Designing a nanobody against an IcmF C-terminal domain protein

The target is a type VI secretion system IcmF C-terminal domain-containing protein from Arenimonas sp. SCN 70-307: MLAEAKRIASAFPGTEQASKAARVIPAIQAKVDAFAEIQAQEASARKWTYASSKDELTGKQGYTAWLQSENQIELKFPYQGPQRAQLTIRESPQYGFDVMFSIQRGQLLCSSYDGCSVQVRIDEAPPRRWRAMPPSDHSNETLFLGNERELYRSIRGAKEVRIQAEIYQAGAPTFIFDVSGFEESKFKPKS

The starting binder is a nanobody (VHH): QVQLQESGGGLVQAGGSLRLSCAASGNTSNIYAMGWYRQAPGKEREFVASIILIVWTNYADSVKGRFTISRDNAKNTVYLQMNSLKPEDTAVYYCAVKEYLGGSRGRYELYWGQGTQVTVSS

Co-folded model of the target and the binder:
Amino acid sequence: MLAEAKRIASAFPGTEQASKAARVIPAIQAKVDAFAEIQAQEASARKWTYASSKDELTGKQGYTAWLQSENQIELKFPYQGPQRAQLTIRESPQYGFDVMFSIQRGQLLCSSYDGCSVQVRIDEAPPRRWRAMPPSDHSNETLFLGNERELYRSIRGAKEVRIQAEIYQAGAPTFIFDVSGFEESKFKPKS
Amino acid sequence: QVQLQESGGGLVQAGGSLRLSCAASGNTSNIYAMGWYRQAPGKEREFVASIILIVWTNYADSVKGRFTISRDNAKNTVYLQMNSLKPEDTAVYYCAVKEYLGGSRGRYELYWGQGTQVTVSS
């Protein structure tokens, strides 16, 4: 629509069609610009984002790094609509180090008693099983991955991580994370 | 130990707007979710809106399109912009914070604010 309006305005100057096309160009351009900005924001969410916080009592810093998956999935009612997974790495000065895998809507299958495992592929290495536990409040949207520091060290130097997890009524989809470009200056775990 | 301080409640005419704020302080490094619940007299406390893992927002059906939750990560503050208010929105609004504690254990804590009254007159 924008390209067609510009073509008409330039190809047939002085015509009524060219005048009508020129009058709508600013509004159409604004819509195109708004859409491009939304797309850039979504692309930014699929790259590493960082936050830090300070424990007011002790003055110690905590750190979080996260990104969303490159791919989307869709689930059945009531969880319909496109969604991505998120990989989150955090260090709390009080409670330690975590690697969390989350979905926005749905039920990750993981026993509260025995936990579960997910398959993780780092770059071109063979997939490995990683232990996982659900949160103790019985939430179904987040898994805590075991061997957190080993996993972090593997992710820190990698370009791509794939995580396959079982989801109720959706099999075991694979989520692909572009983990390249990790900025160690913004996430400073103690080891 | 997270401490919560709410503000922004008050009396407003139907169709009006209010903005609630909730500042979290103390040890905030393990916050998983921040959000709002409300309780009208004689009713159970009900979910209004949340923001999870800093980016994922959720809304109760009764407020979708009228309320917007947002977060200032630098201040660990969550806001609820309430537009097109109805008498049915009258309630005490409570800020809530959920932490997932420590390591790979997945234990959690919930923290509640003391509440702020919102009254929408017809």

The site is a surface of strands and their adjoining loops. The binder's CDR1 lies near target Arg90, Ser92 and Tyr95, while CDR2 covers target Trp66, Gln86 and Ser102 to Gln104. CDR3 reaches target Phe144 and the loop from Pro135 to Asp137, where binder Lys98 forms a salt bridge with the aspartate.

Every structure here is a prediction, and every binding outcome is inferred from one, with nothing measured. Residues are numbered sequentially along each chain, not by an antibody scheme. Each variant mutates the binder and is compared with the parent sequence, the best design up to that point.

1. The first variant has asparagine in place of Tyr108, a CDR3 residue that rests against target Ser136 and Asp137. Predicted binding is weaker. Asn108 hydrogen bonds to both, but packs only on Asp137, and binder Tyr100 stops packing on that aspartate. The new polar contacts apparently do not make up for the tyrosine's fit against the loop.

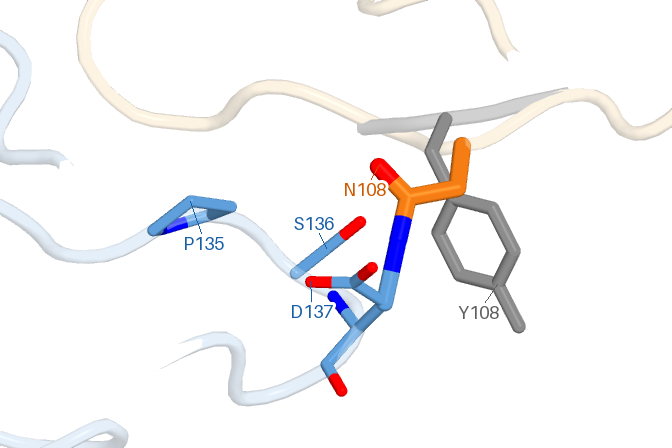
Asparagine in place of Tyr108 near target Pro135, Ser136 and Asp137, with the old side chain gray, the new one orange and the target's residues blue. Only one of the repeated predictions is pictured each time, with dashes for its possible hydrogen bonds; the text goes by what most predictions agree on, which may be fewer bonds.

2. Alanine goes in place of Gly26 in CDR1, and histidine in place of Ser104 in CDR3. The glycine grazes target Lys54 and Glu56, and the serine has no lasting contact. Predicted affinity falls. Neither new residue settles on the target, while binder Tyr100 loses its packing on target Pro135 and its hydrogen bond to Asp137. Binder Asn30 also stops packing on target Arg90. The harm seems indirect and could come from either mutation.

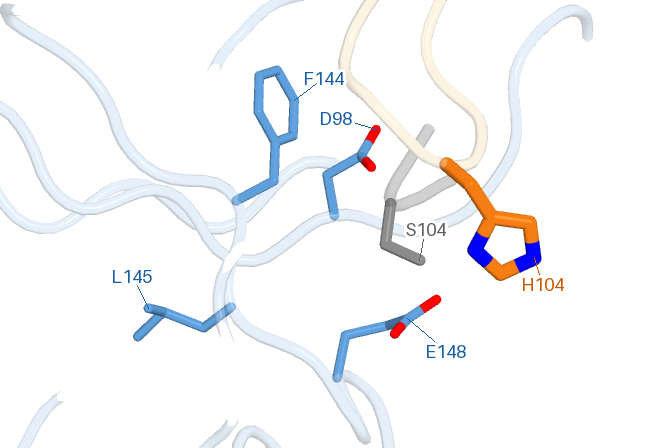
Histidine in place of Ser104, with target Asp98, Phe144, Leu145 and Glu148.

3. This variant carries arginine in place of Leu53 and alanine in place of Gly103. The CDR2 leucine packs against target Gln86, and the CDR3 glycine's backbone hydrogen bonds to target Asp98. Predicted binding is much weaker, and the binder cannot be placed reliably. A long cation may be unwelcome near target Arg90, or alanine may restrict a bend that glycine permits, but the effects cannot be separated.

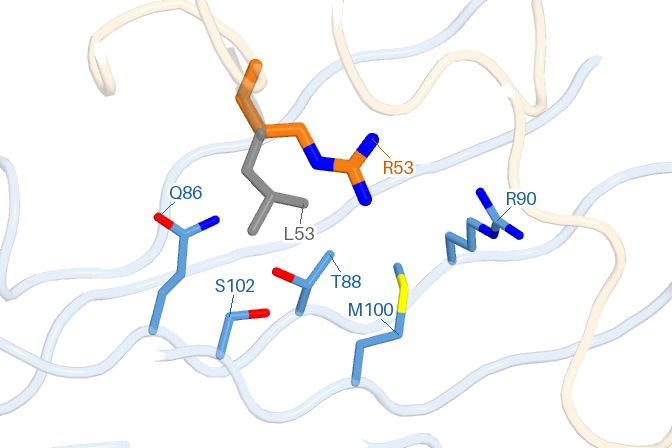
Arginine in place of Leu53, overlaid on the parent's pose, with target Gln86, Thr88, Arg90, Met100 and Ser102.

4. Next comes arginine in place of Tyr32, the CDR1 residue that hydrogen bonds to target Thr142. The mutation is predicted to be very harmful, leaving no dependable model of the complex. Arginine can also donate hydrogen bonds, so the position probably needs the shape or neutrality of tyrosine as well.

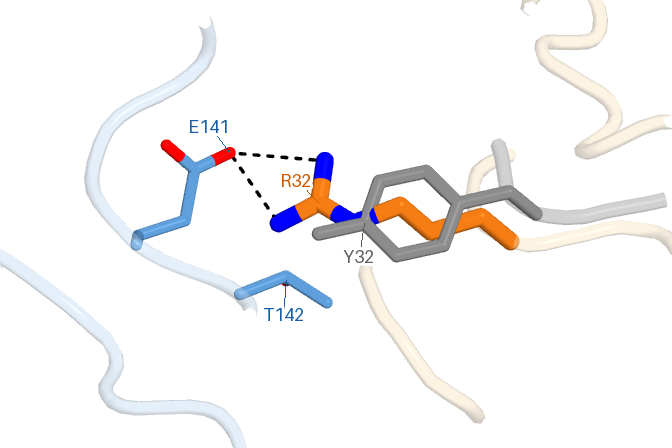
Arginine in place of Tyr32, with target Glu141 and Thr142.

5. Here glutamate stands in place of Gly26, which only brushes target Lys54 and Glu56. Predicted affinity falls sharply, and the binder's position becomes uncertain. A carboxylate near target Asp55 and Glu56 could be repelled, although simply losing glycine's small size and backbone freedom may be enough.

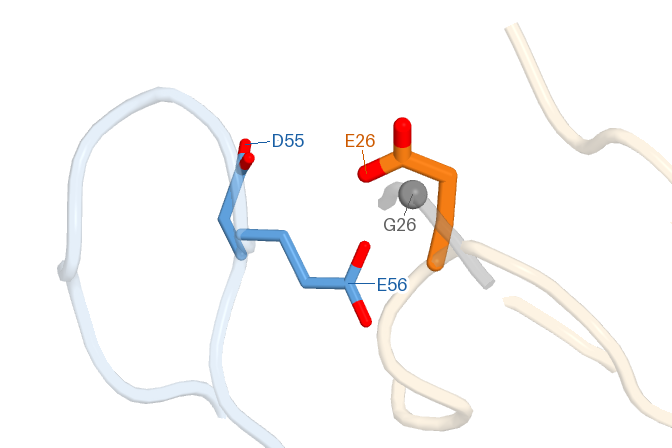
Glutamate in place of Gly26, overlaid on the parent's pose, with target Asp55 and Glu56.

6. Phenylalanine in place of Tyr108 removes the hydroxyl from the side chain lying on target Ser136 and Asp137. Predicted binding is reduced. Phe108 packs on target Thr142 instead and makes a backbone hydrogen bond to Asp137, while binder Tyr32 loses its bond to Thr142. CDR2 shifts too, with Leu53 moving from target Gln86 to Trp66, and Thr57 and Asn58 bonding to target Gln104. The hydroxyl may help hold the ring, and thus the binder, in position.

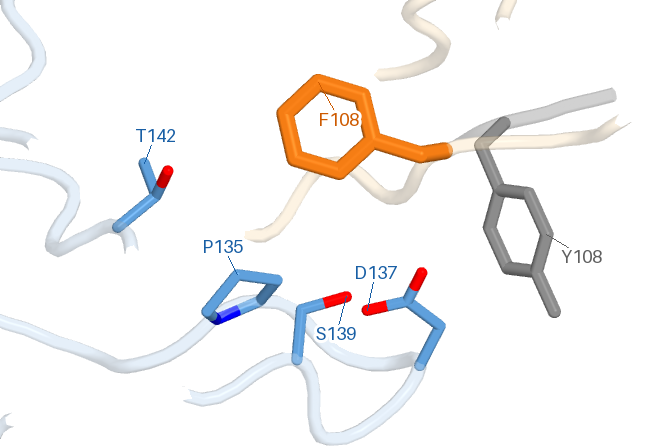
Phenylalanine in place of Tyr108, with the parent overlaid on the new pose, near target Pro135, Asp137, Ser139 and Thr142.

7. This variant has serine in place of Asn30 and phenylalanine in place of Ile54. In CDR1, the asparagine packs on target Arg90 and Tyr95, hydrogen bonds to Ser92, and bonds through its backbone to Arg90. In CDR2, the isoleucine lies against target Trp66. Predicted binding is much stronger, and the variant becomes the parent sequence. Ser30 keeps only the backbone bond, while Phe54 covers target Thr64 as well as Trp66. Binder Ser29 now packs on target Ser92, and Leu53 trades its packing on target Gln86 for a backbone hydrogen bond. A broad ring plausibly suits the tryptophan surface, and a smaller residue may let CDR1 settle, but the credit belongs to the pair.

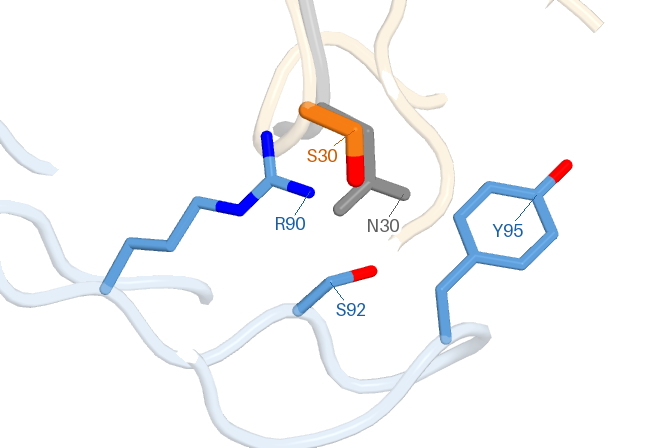
Serine in place of Asn30, with target Arg90, Ser92 and Tyr95.

8. The new parent receives arginine in place of Tyr108, which still packs on target Ser136 and Asp137. The mutation is predicted to be harmful. Arg108 forms a salt bridge with Asp137, but binder Tyr32 loses its hold on target Thr142, and binder Trp56 leaves target Ala85. An exposed charge pair competes with water and may be worth less than the contacts given up.

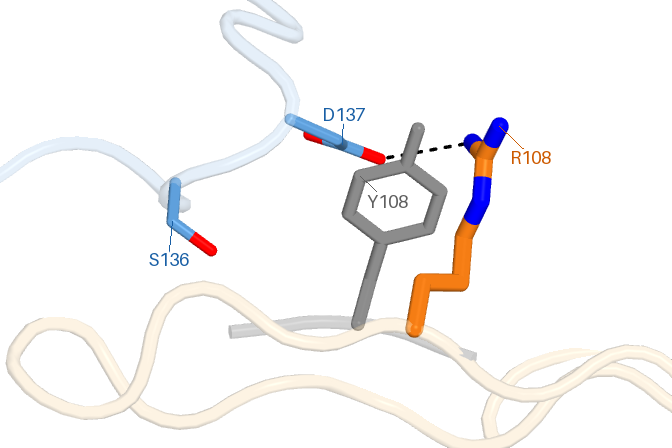
Arginine in place of Tyr108, with target Ser136 and Asp137.

9. Glutamine in place of Ser29 is combined with isoleucine in place of Gly106. The serine packs on and hydrogen bonds to target Ser92, and the CDR3 glycine bonds through its backbone to target Ser136. Predicted binding is essentially unchanged, so the parent stays. Gln29 hydrogen bonds to target Ser53 and packs on Gly62, Ser92 and Pro93. Ile106 keeps the backbone bonding and adds packing on target Met133, Pro135 and Phe144. The contacts do not explain why this brings no gain, and the two effects might cancel.

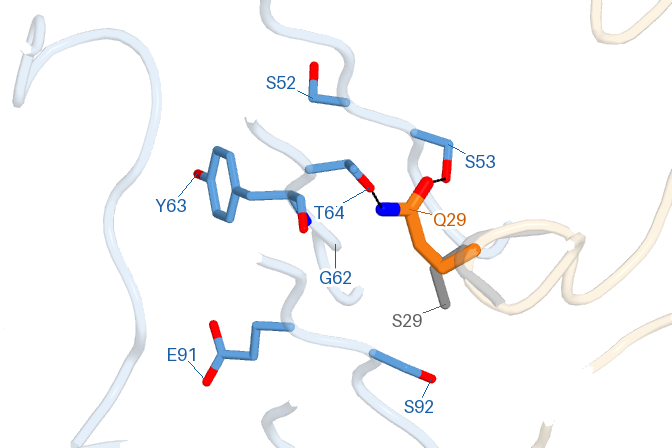
Glutamine in place of Ser29, with target Ser53, Gly62, Ser92 and neighboring residues.

10. Alanine goes in place of Glu99, a CDR3 residue in only glancing contact with target Tyr95. Predicted binding is improved, and this variant is carried forward as the parent sequence. Ala99 makes no persistent contact, but CDR1 rearranges. Binder Asn27 switches its hydrogen bond from target Gln94 to Ser92, Thr28 bonds to target Ser53, and Ser29 gives up its bond to Ser92 while gaining packing on target Gly62. Removing a charge with no partner on the target may help the neighboring loop to seat.

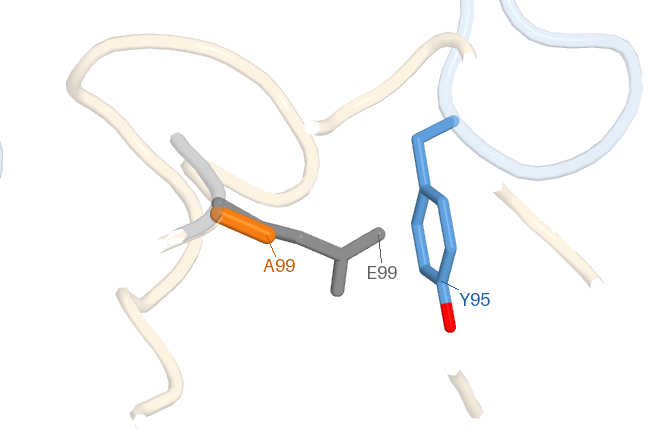
Alanine in place of Glu99, with target Tyr95.

11. Aspartate in place of Leu53 comes with phenylalanine in place of Tyr108. Leu53 bonds through its backbone to target Gln86, and Tyr108 does likewise to target Ser136 while packing on Asp137. Predicted affinity falls steeply, and no trustworthy binding arrangement emerges. Phe108 was already unfavorable in an earlier parent, so Asp53 cannot take all the blame. Still, burying a carboxylate where leucine sat could be costly.

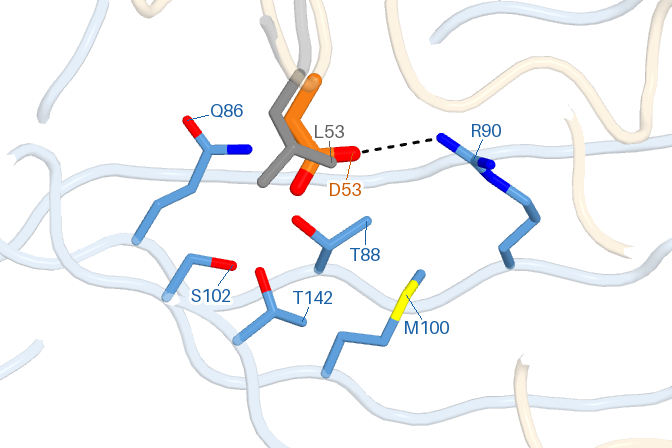
Aspartate in place of Leu53, with target Gln86, Thr88, Arg90, Met100, Ser102 and Thr142.

12. Alanine in place of Gly26 now appears alone, with the glycine just reaching target Asp55. Predicted binding is far weaker. Ala26 skims target Ser53 through Glu56, but binder Asn27 loses target Ser92 and Tyr95, and Ser30 loses its backbone bond to target Arg90. Since both alanine and glutamate do badly here, CDR1 probably depends on glycine's compactness or the backbone angles it allows.

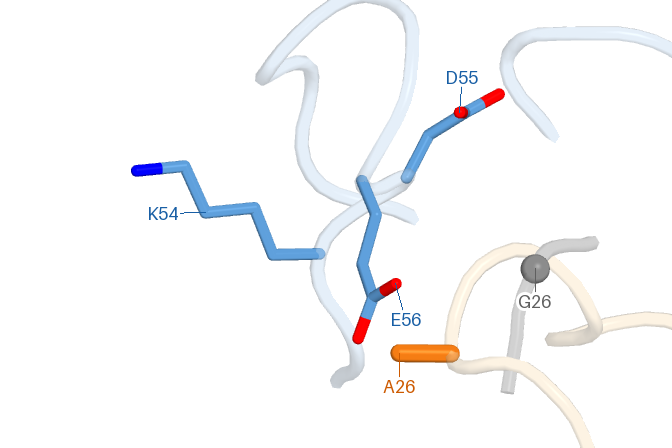
Alanine in place of Gly26, with target Lys54, Asp55 and Glu56.

13. This variant has aspartate in place of Ser30, whose backbone bonds to target Arg90, and leucine in place of Val55, a CDR2 residue at the fringe of target Trp66, Gln68 and Gln86. Predicted binding is reduced. Asp30 retains the backbone bond and adds a hydrogen bond to target Ser92, and Leu55 packs on Gln68. However, binder Asn27 loses target Ser92 and Tyr95. Asp30 may compete with it for Ser92, though an effect of Leu55 cannot be excluded.

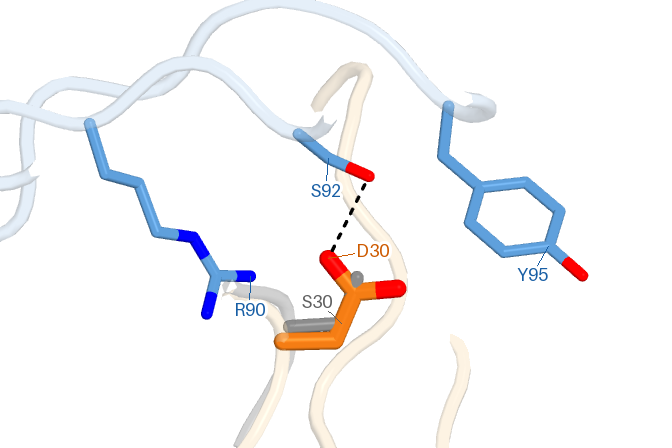
Aspartate in place of Ser30, with target Arg90, Ser92 and Tyr95.

14. Phenylalanine goes in place of Ser29, and asparagine returns in place of Ser30. Ser29 lies against target Gly62 and Ser92, and Ser30 has its backbone bond to target Arg90. Together they are predicted to be very harmful. Phe29 spreads over target Ser53 to Asp55, Gly62, Ser92 and Pro93, and Asn30 recovers its original contacts. Again binder Asn27 loses target Ser92 and Tyr95, and binder Ser104 leaves target Met133. The added bulk may displace Asn27, although neither mutation is tested alone.

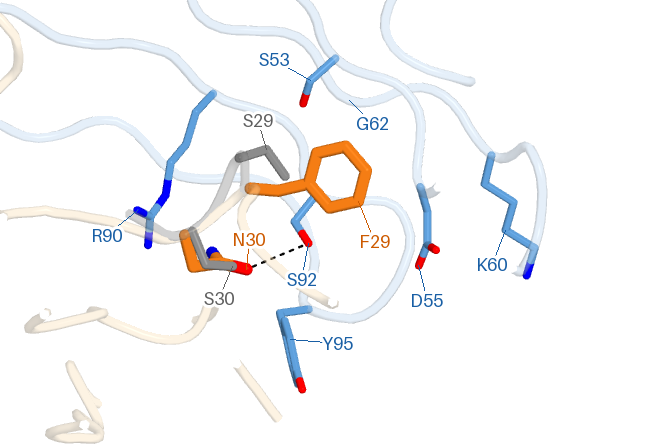
Phenylalanine in place of Ser29 and asparagine in place of Ser30, with target Ser53, Asp55, Gly62, Arg90, Ser92 and Tyr95.

15. Isoleucine returns in place of Phe54, alongside methionine in place of Gly102. The phenylalanine covers target Thr64 and Trp66, and the CDR3 glycine lightly touches target Tyr95 and Asp98. Predicted affinity falls a long way, with the binder's placement left in doubt. Losing the ring may contribute, but the starting design docks with Ile54, so methionine may also be disturbing CDR3.

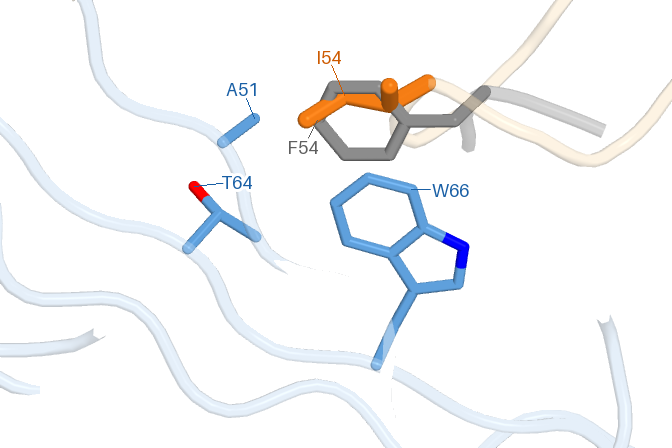
Isoleucine in place of Phe54, with target Ala51, Thr64 and Trp66.

16. Here we have isoleucine in place of Gly103 and tryptophan in place of Tyr108. The glycine sits loosely by target Arg90, Asp98 and Phe144, and the tyrosine contacts target Ser136 and Asp137. Predicted binding is greatly reduced. Both new residues pack on Phe144, and Trp108 also packs on target Pro135 and Asp137 and hydrogen bonds to the latter. Binder Tyr100 loses its Pro135 packing and Asp137 bond, and Ser30 loses its bond to Arg90. The larger side chains seem to crowd the patch that Tyr100 already fills.

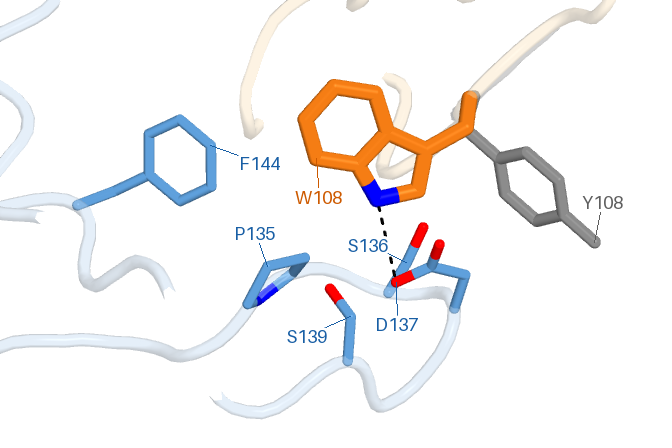
Tryptophan in place of Tyr108, with target Pro135, Ser136, Asp137, Ser139 and Phe144.

17. This variant puts lysine in place of Arg107, a CDR3 residue that hardly reaches target Ser136. The mutation is predicted to be harmless but no real help, and the parent is retained. Lys107 is just as peripheral, although binder Gly106 gains a backbone hydrogen bond to Ser136. Exchanging positive residues at the edge of the interface probably matters little.

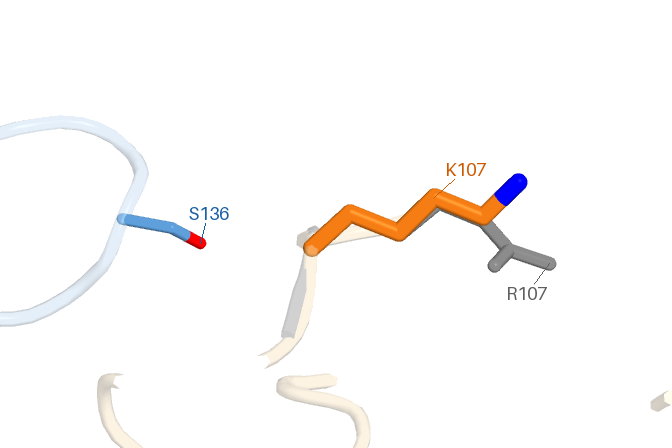
Lysine in place of Arg107, with target Ser136.

The best design is variant 10, with serine in place of Asn30, phenylalanine in place of Ile54 and alanine in place of Glu99. Its interface is modelled with confidence, and its predicted binding is much stronger than that of the starting design.

Its sequence is: QVQLQESGGGLVQAGGSLRLSCAASGNTSSIYAMGWYRQAPGKEREFVASIILFVWTNYADSVKGRFTISRDNAKNTVYLQMNSLKPEDTAVYYCAVKAYLGGSRGRYELYWGQGTQVTVSS

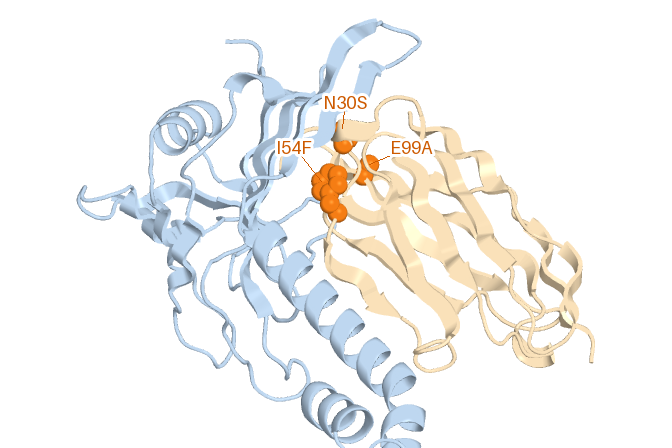
The whole final complex, with the target pale blue, the binder pale orange and the side chains that differ from the start as orange spheres.

In CDR1, the predictions favor a compact, flexible loop. That means glycine at binder position 26, Asn27 against target Ser92 and Tyr95, Thr28 bonding to target Ser53, and a small residue at 30 whose backbone reaches target Arg90. Tyr32 is preferred to arginine beside target Thr142.

In CDR2, they favor an aromatic ring at 54 over target Thr64 and Trp66, though its benefit is seen only together with Ser30. Leu53 bonds through its backbone to target Gln86, and both variants with a charge there fare badly, each with a second mutation. Trp56, never varied, covers target Gln86 and Ser102 to Gln104.

In CDR3, the favored models keep the salt bridge from Lys98 to target Asp137, Tyr100 on target Pro135, Asp137 and Phe144, and Leu101 on target Tyr95. Alanine is preferred to glutamate at 99, tyrosine does best of the residues tried at 108, and either arginine or lysine serves at 107.

The predictions argue against replacing Gly26 and, less certainly because those mutations come in pairs, against replacing Gly102 or Gly103 or putting a large ring at 29. Above all, they disfavor new contacts that come at the expense of those already made by the binder's Asn27, Tyr32 and Tyr100.